Client: What chemical problem does this site on the Micrococcales YlxR family protein pose for an antibody?

Consultant: It mixes nonpolar side chains with charged ones across helices, strands and loops. A binder has to cover greasy surface without stranding polar groups away from water or a partner.

Client: The target sequence is: MRPASIRARMDGTGHLRTDRQPPSHAGRRTCVGCRRRDDRSALLRVVALADAGPAADLISVVPDPQERRPGRGAWLHPRADCFEQAVRRRALGRALRLRAALDLSAVQEHLAAQ

The starting Fv is: VH: QVQLQESGPGLVKPSETLSLTCTVSGFSALFGPIHWVRQAPGKGLEWLGVIYDGGETKYNTPFTSRLTISVDTSKNQFSLKLSSVTAADTAVYYCARLYEAAFLHWGQGTLVTVSS VL: EIVLTQSPDFQSVTPKEKVTITCRASQSVGSRLHWYQQKPDQSPKLLIKHASTLESGIPSRFSGSGSGTDFTLTINSLEAEDAATYYCQQSYTLPYTFGQGTKLEIK

Predicted structure:
Amino acid sequence: MRPASIRARMDGTGHLRTDRQPPSHAGRRTCVGCRRRDDRSALLRVVALADAGPAADLISVVPDPQERRPGRGAWLHPRADCFEQAVRRRALGRALRLRAALDLSAVQEHLAAQ
Amino acid sequence: QVQLQESGPGLVKPSETLSLTCTVSGFSALFGPIHWVRQAPGKGLEWLGVIYDGGETKYNTPFTSRLTISVDTSKNQFSLKLSSVTAADTAVYYCARLYEAAFLHWGQGTLVTVSS
Amino acid sequence: EIVLTQSPDFQSVTPKEKVTITCRASQSVGSRLHWYQQKPDQSPKLLIKHASTLESGIPSRFSGSGSGTDFTLTINSLEAEDAATYYCQQSYTLPYTFGQGTKLEIK
């Protein structure tokens, strides 16, 4: 977890205040589907499932709503339209820097269950 | 819910082509691979192949010359064709879908008997 | 291809006993080893994914362990409904492969 190192300022009462806290101090992310930036908290992180063999022909991509899974993440609004746009544009492979075919079934089922 | 359903003829003559359909619901065939697995009566499970998004396929080695897997995304249907069948191809045929790299979703299976 | 060898092939067991089934891979599959239950005339049912993660809706008497080449499925207190054939399967690399199966019967 990154430290919440933020510029803080004193208000007129001498109490420490922060500016409007940036969303999670992790900043903003771009949805790979619609290409719009949004707060990290409004987006679903997805990652490639670890421990695939070195010659994997098919890589599972899984939802990471708790943001705890290792590896490079991609971000998308948790909506079917953004997911479909990301799939049509092959944006997830590019964002995750993967050249293998992707199995997105876990992400699709996550979105359907909301 | 994700659902898979195999259909096709239960009886195929030797040397002919076995042809099956897997109809899917609860997801678009555009967005995920489908695998085919078979099981000869009283025997274990045998992975046959997979079709990815975009139509690319990978087949288990013994089947590369006889197996064709295809998809019709507009109908949410996948197809399996196995040519030049013999009695050894008698089996229950399943379509299946991964979830987090494990086969969570299976069709109910369809028995195909190869017999004169 | 990766060969999975299960042991035993067959076991007749008394209800409430502990059952252990092993699966040995011919080369490492990391944690990409899964267990399925199959009853007569039914499709396989996922029990354990990624060696040790219990699938939702599966009774807690089932557990899995192992990594690399040696894996174990355990049924802690066997129930009559657990009579079935059990398969391990690897998703580490294509072609995906299954163990030959272990048939459990109730005495």

Consultant: I'll mark the binder's heavy and light chains H: and L:, leave target residues unprefixed, and number each chain sequentially. All structures and binding effects here are predictions, so experiments might disagree.

Client: What does H:Arg97His do in CDR-H3?

Consultant: It is disfavored by the calculation. Arginine lies against Ser105 and hydrogen-bonds to Gln108. Histidine keeps the Ser105 contact but bonds to Glu109 instead. Arginine's reach may suit this helix better, though light-chain hydrogen bonds to Ala50 and Gly53 also disappear. The start remains the parent sequence, our best so far.

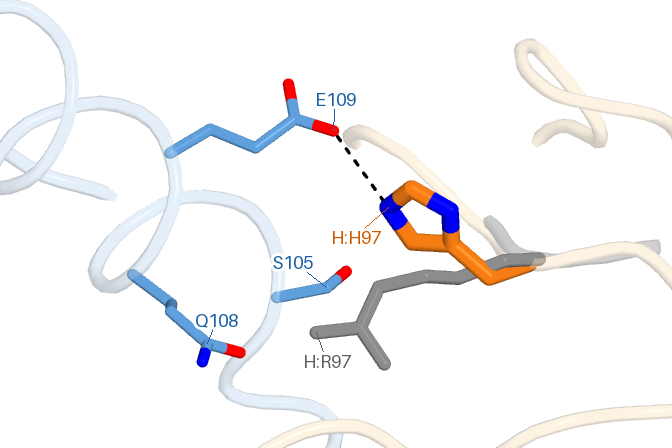
H:Arg97His beside Ser105, Gln108 and Glu109, with the old side chain gray, the new one orange and target residues blue. Only one of the repeated predictions is pictured each time, with dashes for its possible hydrogen bonds; the text counts only contacts that most of the models share.

Client: And H:Asp53Ile, in CDR-H2?

Consultant: That variant outperforms in silico and becomes the parent sequence. Aspartate only grazes Leu102, whereas isoleucine rests against Leu104. A hydrocarbon probably suits these leucines better than a carboxylate, which is costly to take out of water. H:Arg97 also gains a salt bridge to Glu109.

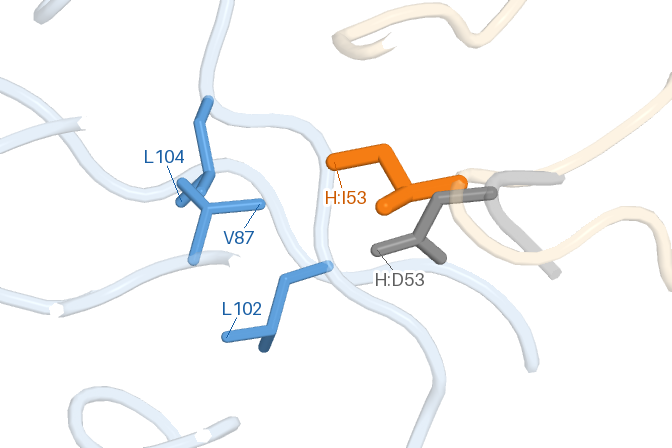
H:Asp53Ile with Val87, Leu102 and Leu104.

Client: How about H:Phe27His in CDR-H1?

Consultant: It is predicted to destabilize the complex greatly, so phenylalanine stays. The old ring leans on Gln108, while histidine meets Ala112 instead. Its greater polarity may be unwelcome, but that shift alone hardly explains so large a penalty.

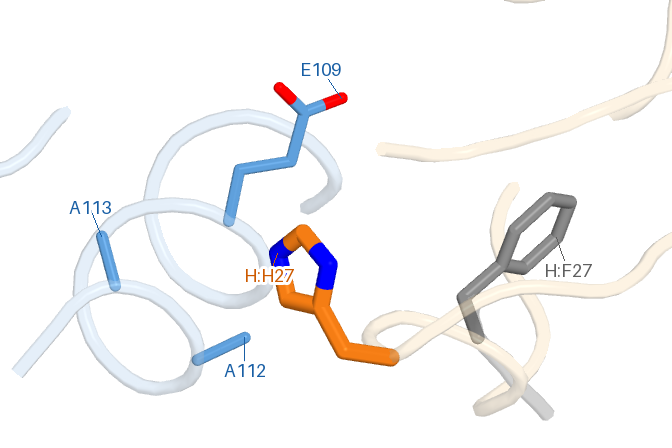
H:Phe27His near Glu109, Ala112 and Ala113, with the old binder overlaid on the new pose.

Client: What happens with H:Ile53Trp?

Consultant: The variant is far inferior by the score. Tryptophan retains the Leu104 contact and adds Val87, and H:Ser28 gains a backbone hydrogen bond to Gln108. More contact need not mean a better fit: the indole may be too bulky to settle here. Isoleucine is kept.

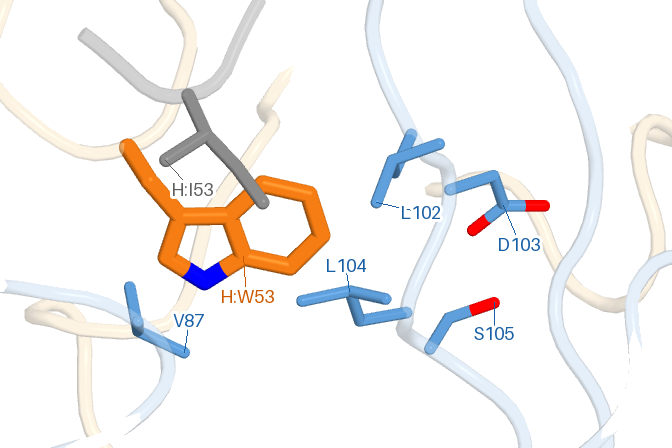
H:Ile53Trp among Val87, Leu102, Asp103 and Leu104.

Client: Suppose H:Phe31Ile in CDR-H1 comes with L:Thr93Leu and L:Leu94Asp in CDR-L3?

Consultant: Together they underperform badly in silico, and none is kept. H:Phe31 covers Phe83, Glu84, Val87 and Gln108, while isoleucine merely brushes Gln108. L:Leu93, like threonine, hardly reaches the loop around Ala55. L:Asp94 trades leucine's packing against Asp57 for a backbone hydrogen bond, bringing like charges together. Lost cover and repulsion are both plausible causes, but this variant cannot separate them.

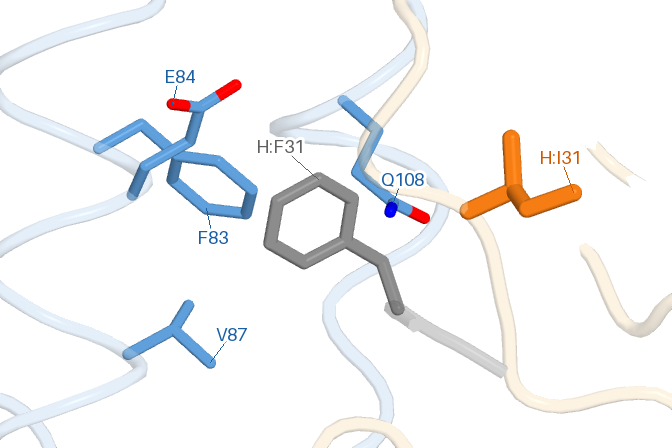
H:Phe31Ile with Phe83, Glu84, Val87 and Gln108.

Client: What about H:Gly54Tyr in CDR-H2?

Consultant: This swap is predicted to stabilize the complex, and it joins the parent sequence. Glycine has no lasting contact with the target. Tyrosine lies against Val87 and Arg90 and hydrogen-bonds to the Val87 backbone. Its ring and hydroxyl seem to suit a spot offering both nonpolar surface and an accessible peptide group.

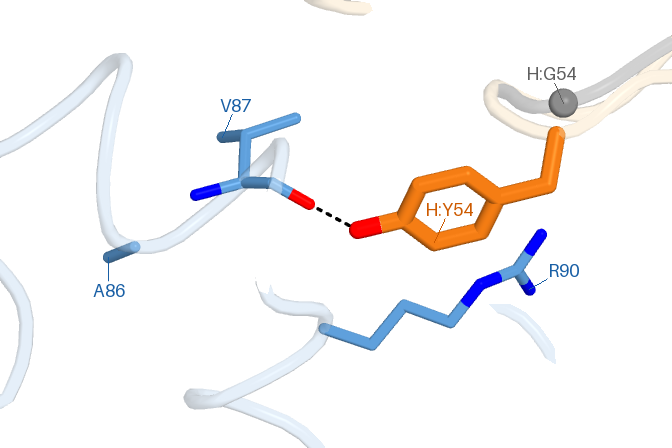
H:Gly54Tyr beside Ala86, Val87 and Arg90.

Client: And H:Pro33Ala in CDR-H1, combined with H:Tyr52Leu and H:Ile53Leu in CDR-H2?

Consultant: The calculation favors the combination, so all three enter the parent sequence. Alanine gives up proline's contacts with Leu58 and Asp103. H:Leu52 keeps Leu58 but loses Ala101, and H:Leu53 reaches Val87 as well as Leu104. Spanning those two nonpolar residues may help, but no single swap can take the credit.

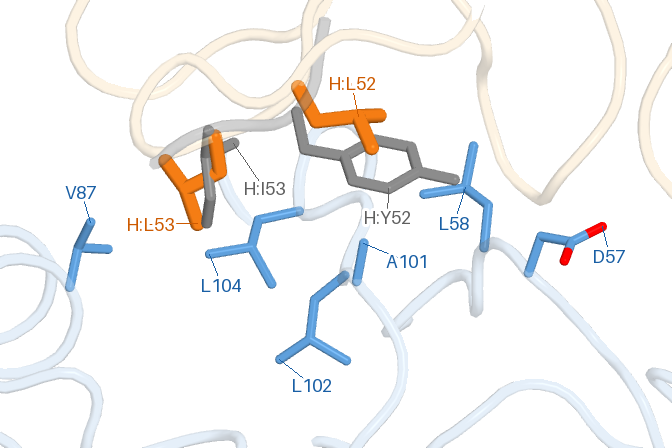
H:Tyr52Leu and H:Ile53Leu with Leu58, Val87, Ala101 and Leu104.

Client: How does H:Tyr54Val compare?

Consultant: It is inferior by the score, and tyrosine stays. Valine only skims Arg90, losing both the packing and the hydrogen bond at Val87, probably because it is too short. The backbone hydrogen bond between H:Leu98 and Ser105 goes too.

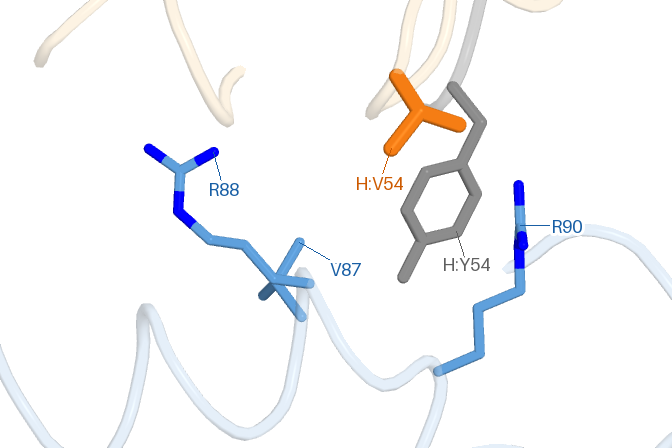
H:Tyr54Val near Val87, Arg88 and Arg90.

Client: What does L:Thr93Tyr do?

Consultant: It ties with the parent sequence in silico and isn't adopted. Threonine scarcely meets Asp57, whereas tyrosine spreads over Gly53, Pro54, Ala55 and Ala56. Perhaps this loop is too exposed or mobile for extra cover to pay.

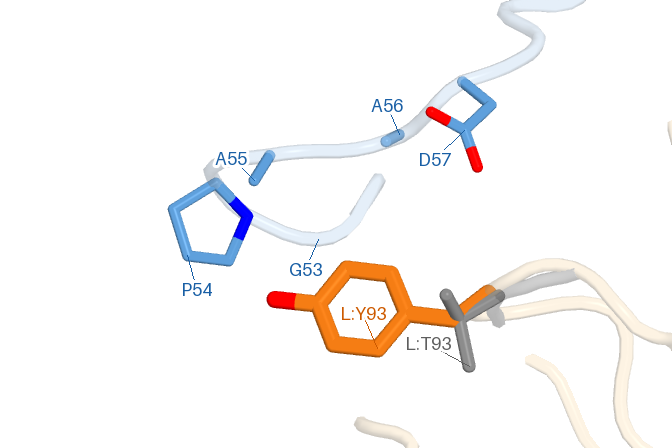
L:Thr93Tyr along the target loop from Gly53 to Asp57.

Client: And H:Phe31His?

Consultant: The calculation has no real preference, so phenylalanine remains. Histidine covers the same Phe83, Glu84 and Val87 and adds a hydrogen bond to Glu84. That bond may only repay the cost of shedding water from a polar ring.

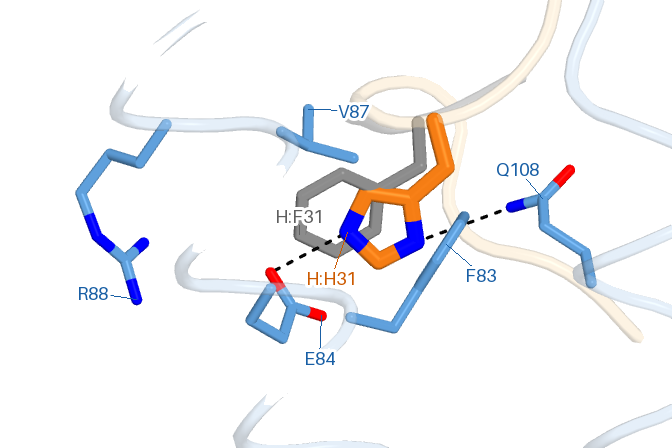
H:Phe31His with Phe83, Glu84 and Val87.

Client: What about H:Phe31Tyr?

Consultant: It is about level by the score, and the parent sequence stands. Tyrosine sits against the same three residues, suggesting that the flat ring does the work and the hydroxyl adds little.

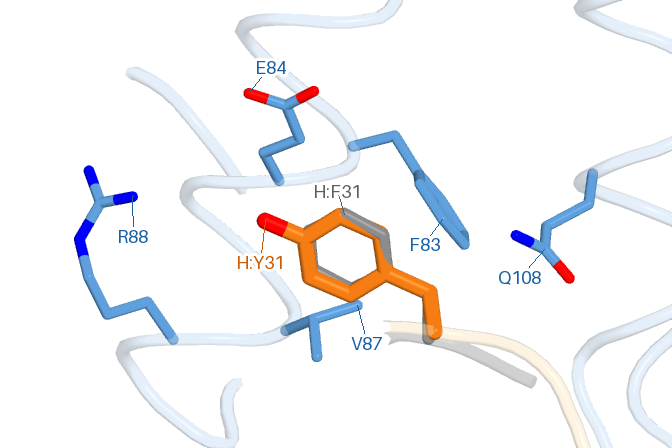
H:Phe31Tyr with Phe83, Glu84 and Val87.

Client: Suppose H:Leu53Pro and H:Tyr54Leu come with L:Arg32Leu in CDR-L1?

Consultant: Predicted stability is about unchanged, and none is carried forward. Proline loses Leu104 and only grazes Val87. H:Leu54 lacks tyrosine's hydrogen bond but lies against Val87 and Arg88. L:Leu32 meets Asp51, giving up arginine's Ala52 contact and its hydrogen bonds to the Leu49 and Ala50 backbone. Elsewhere, CDR-H1 gains contacts with Gln108 and Arg88, while CDR-H3 loses the Glu109 salt bridge and the Ser105 hydrogen bond. Gains and losses may cancel.

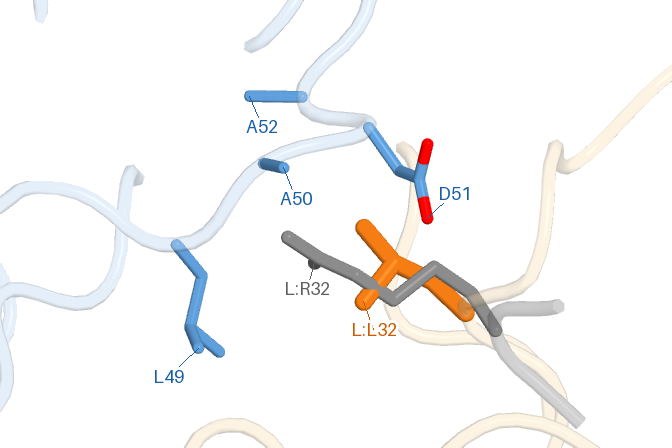
L:Arg32Leu beside Leu49, Ala50, Asp51 and Ala52.

Client: How does H:Phe27Leu fare?

Consultant: It is neither favored nor disfavored, and isn't kept. In this parent sequence phenylalanine only brushes Gln108, while leucine settles against Gln108 and Glu109. H:Ser28 gains a backbone hydrogen bond as H:Leu98 loses one. Given the histidine result, nonpolar character may matter more here than a ring.

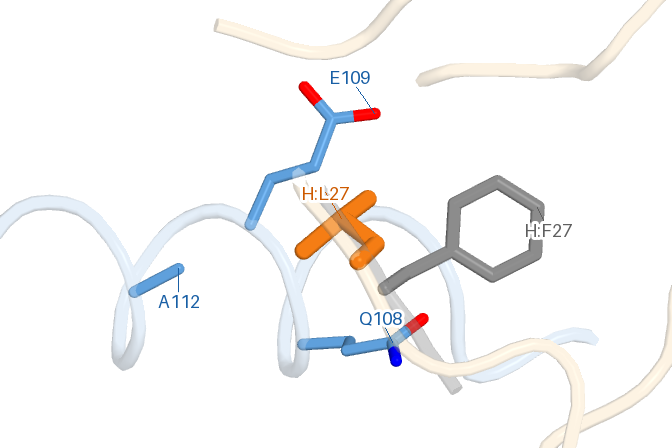
H:Phe27Leu near Gln108, Glu109 and Ala112.

Client: And L:Arg32Leu by itself?

Consultant: It performs about equally in silico, so arginine stays. Leucine again trades the bonds to the Leu49 and Ala50 backbone for contact with Asp51, while L:His50 now rests against Leu49. Those hydrogen bonds appear replaceable, perhaps because water competes for them.

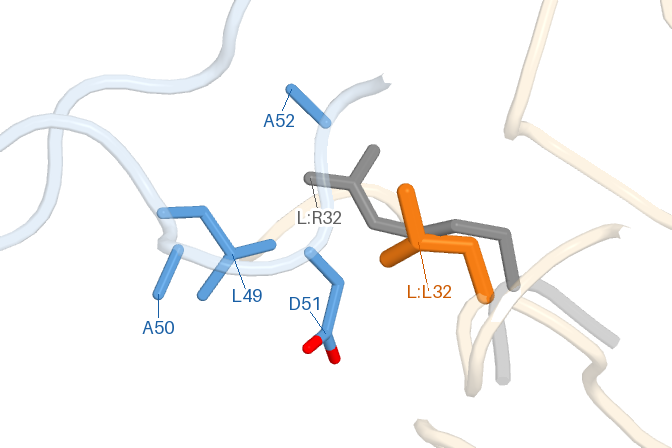
L:Arg32Leu with the target loop from Leu49 to Ala52.

Client: What about L:His50Trp in CDR-L2?

Consultant: That variant underperforms in silico and is set aside. Histidine hardly reaches Leu49; tryptophan lies against it, and L:Arg32 loses its hydrogen bond there. Since L:Arg32Leu sheds that bond without penalty, crowding by the indole seems a likelier cause, though the contacts don't settle it.

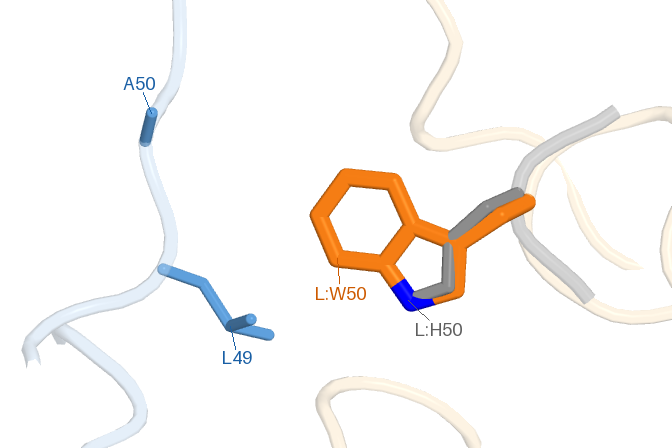
L:His50Trp beside Leu49 and Ala50.

Client: And H:Phe31Lys?

Consultant: It is predicted to destabilize the complex and is dropped. Lysine leaves Phe83, Glu84 and Val87 and just skims Gln108, while H:Arg97 loses its salt bridge. Although lysine could in principle pair with Glu84, a flexible charged chain seems a poor substitute for a ring.

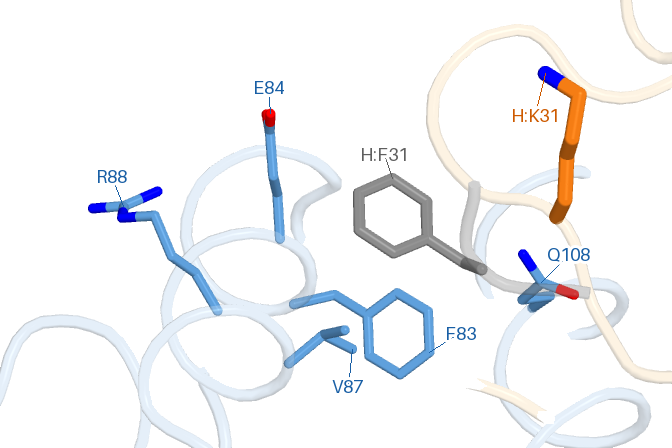
H:Phe31Lys with Phe83, Glu84, Val87 and Gln108.

Client: Which design ranks best overall?

Consultant: The one carrying H:Pro33Ala, H:Tyr52Leu, H:Asp53Leu and H:Gly54Tyr. It is far superior to the start by the score, and its interface is predicted with confidence.

Its sequence is: VH: QVQLQESGPGLVKPSETLSLTCTVSGFSALFGAIHWVRQAPGKGLEWLGVILLYGETKYNTPFTSRLTISVDTSKNQFSLKLSSVTAADTAVYYCARLYEAAFLHWGQGTLVTVSS VL: EIVLTQSPDFQSVTPKEKVTITCRASQSVGSRLHWYQQKPDQSPKLLIKHASTLESGIPSRFSGSGSGTDFTLTINSLEAEDAATYYCQQSYTLPYTFGQGTKLEIK

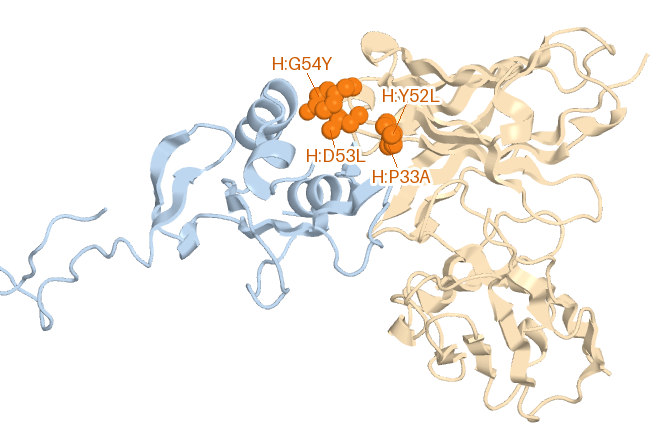
The whole final complex, with the target pale blue, the binder pale orange and side chains that differ from the start as orange spheres.

Client: So what does this target want from a binder?

Consultant: The predictions favor well-fitted cover of the patch around Phe83, Val87 and Leu104. That means a ring at H:31, whether phenylalanine, tyrosine or histidine, and a medium aliphatic side chain at H:53. At H:54 they favor tyrosine, which reaches Arg90 and the Val87 backbone, although H:Pro53 with H:Leu54 is tolerated in one combination. H:Ala33 and H:Leu52 are supported only as a set with H:Leu53.

Along the polar helix, they favor H:Arg97, which engages Gln108 and Glu109, and a nonpolar residue at H:27. H:Leu98, H:Tyr99 and H:His105 also meet that helix, and H:Glu100 pairs with Arg69, but no variant tests them. Extra light-chain packing brings no predicted gain.

The calculation argues against aspartate or tryptophan at H:53, glycine or valine at H:54, lysine at H:31, histidine at H:27 or H:97, and tryptophan at L:50. Isoleucine at H:31 and an acid at L:94, next to Asp57, are also suspect, though they appear only together.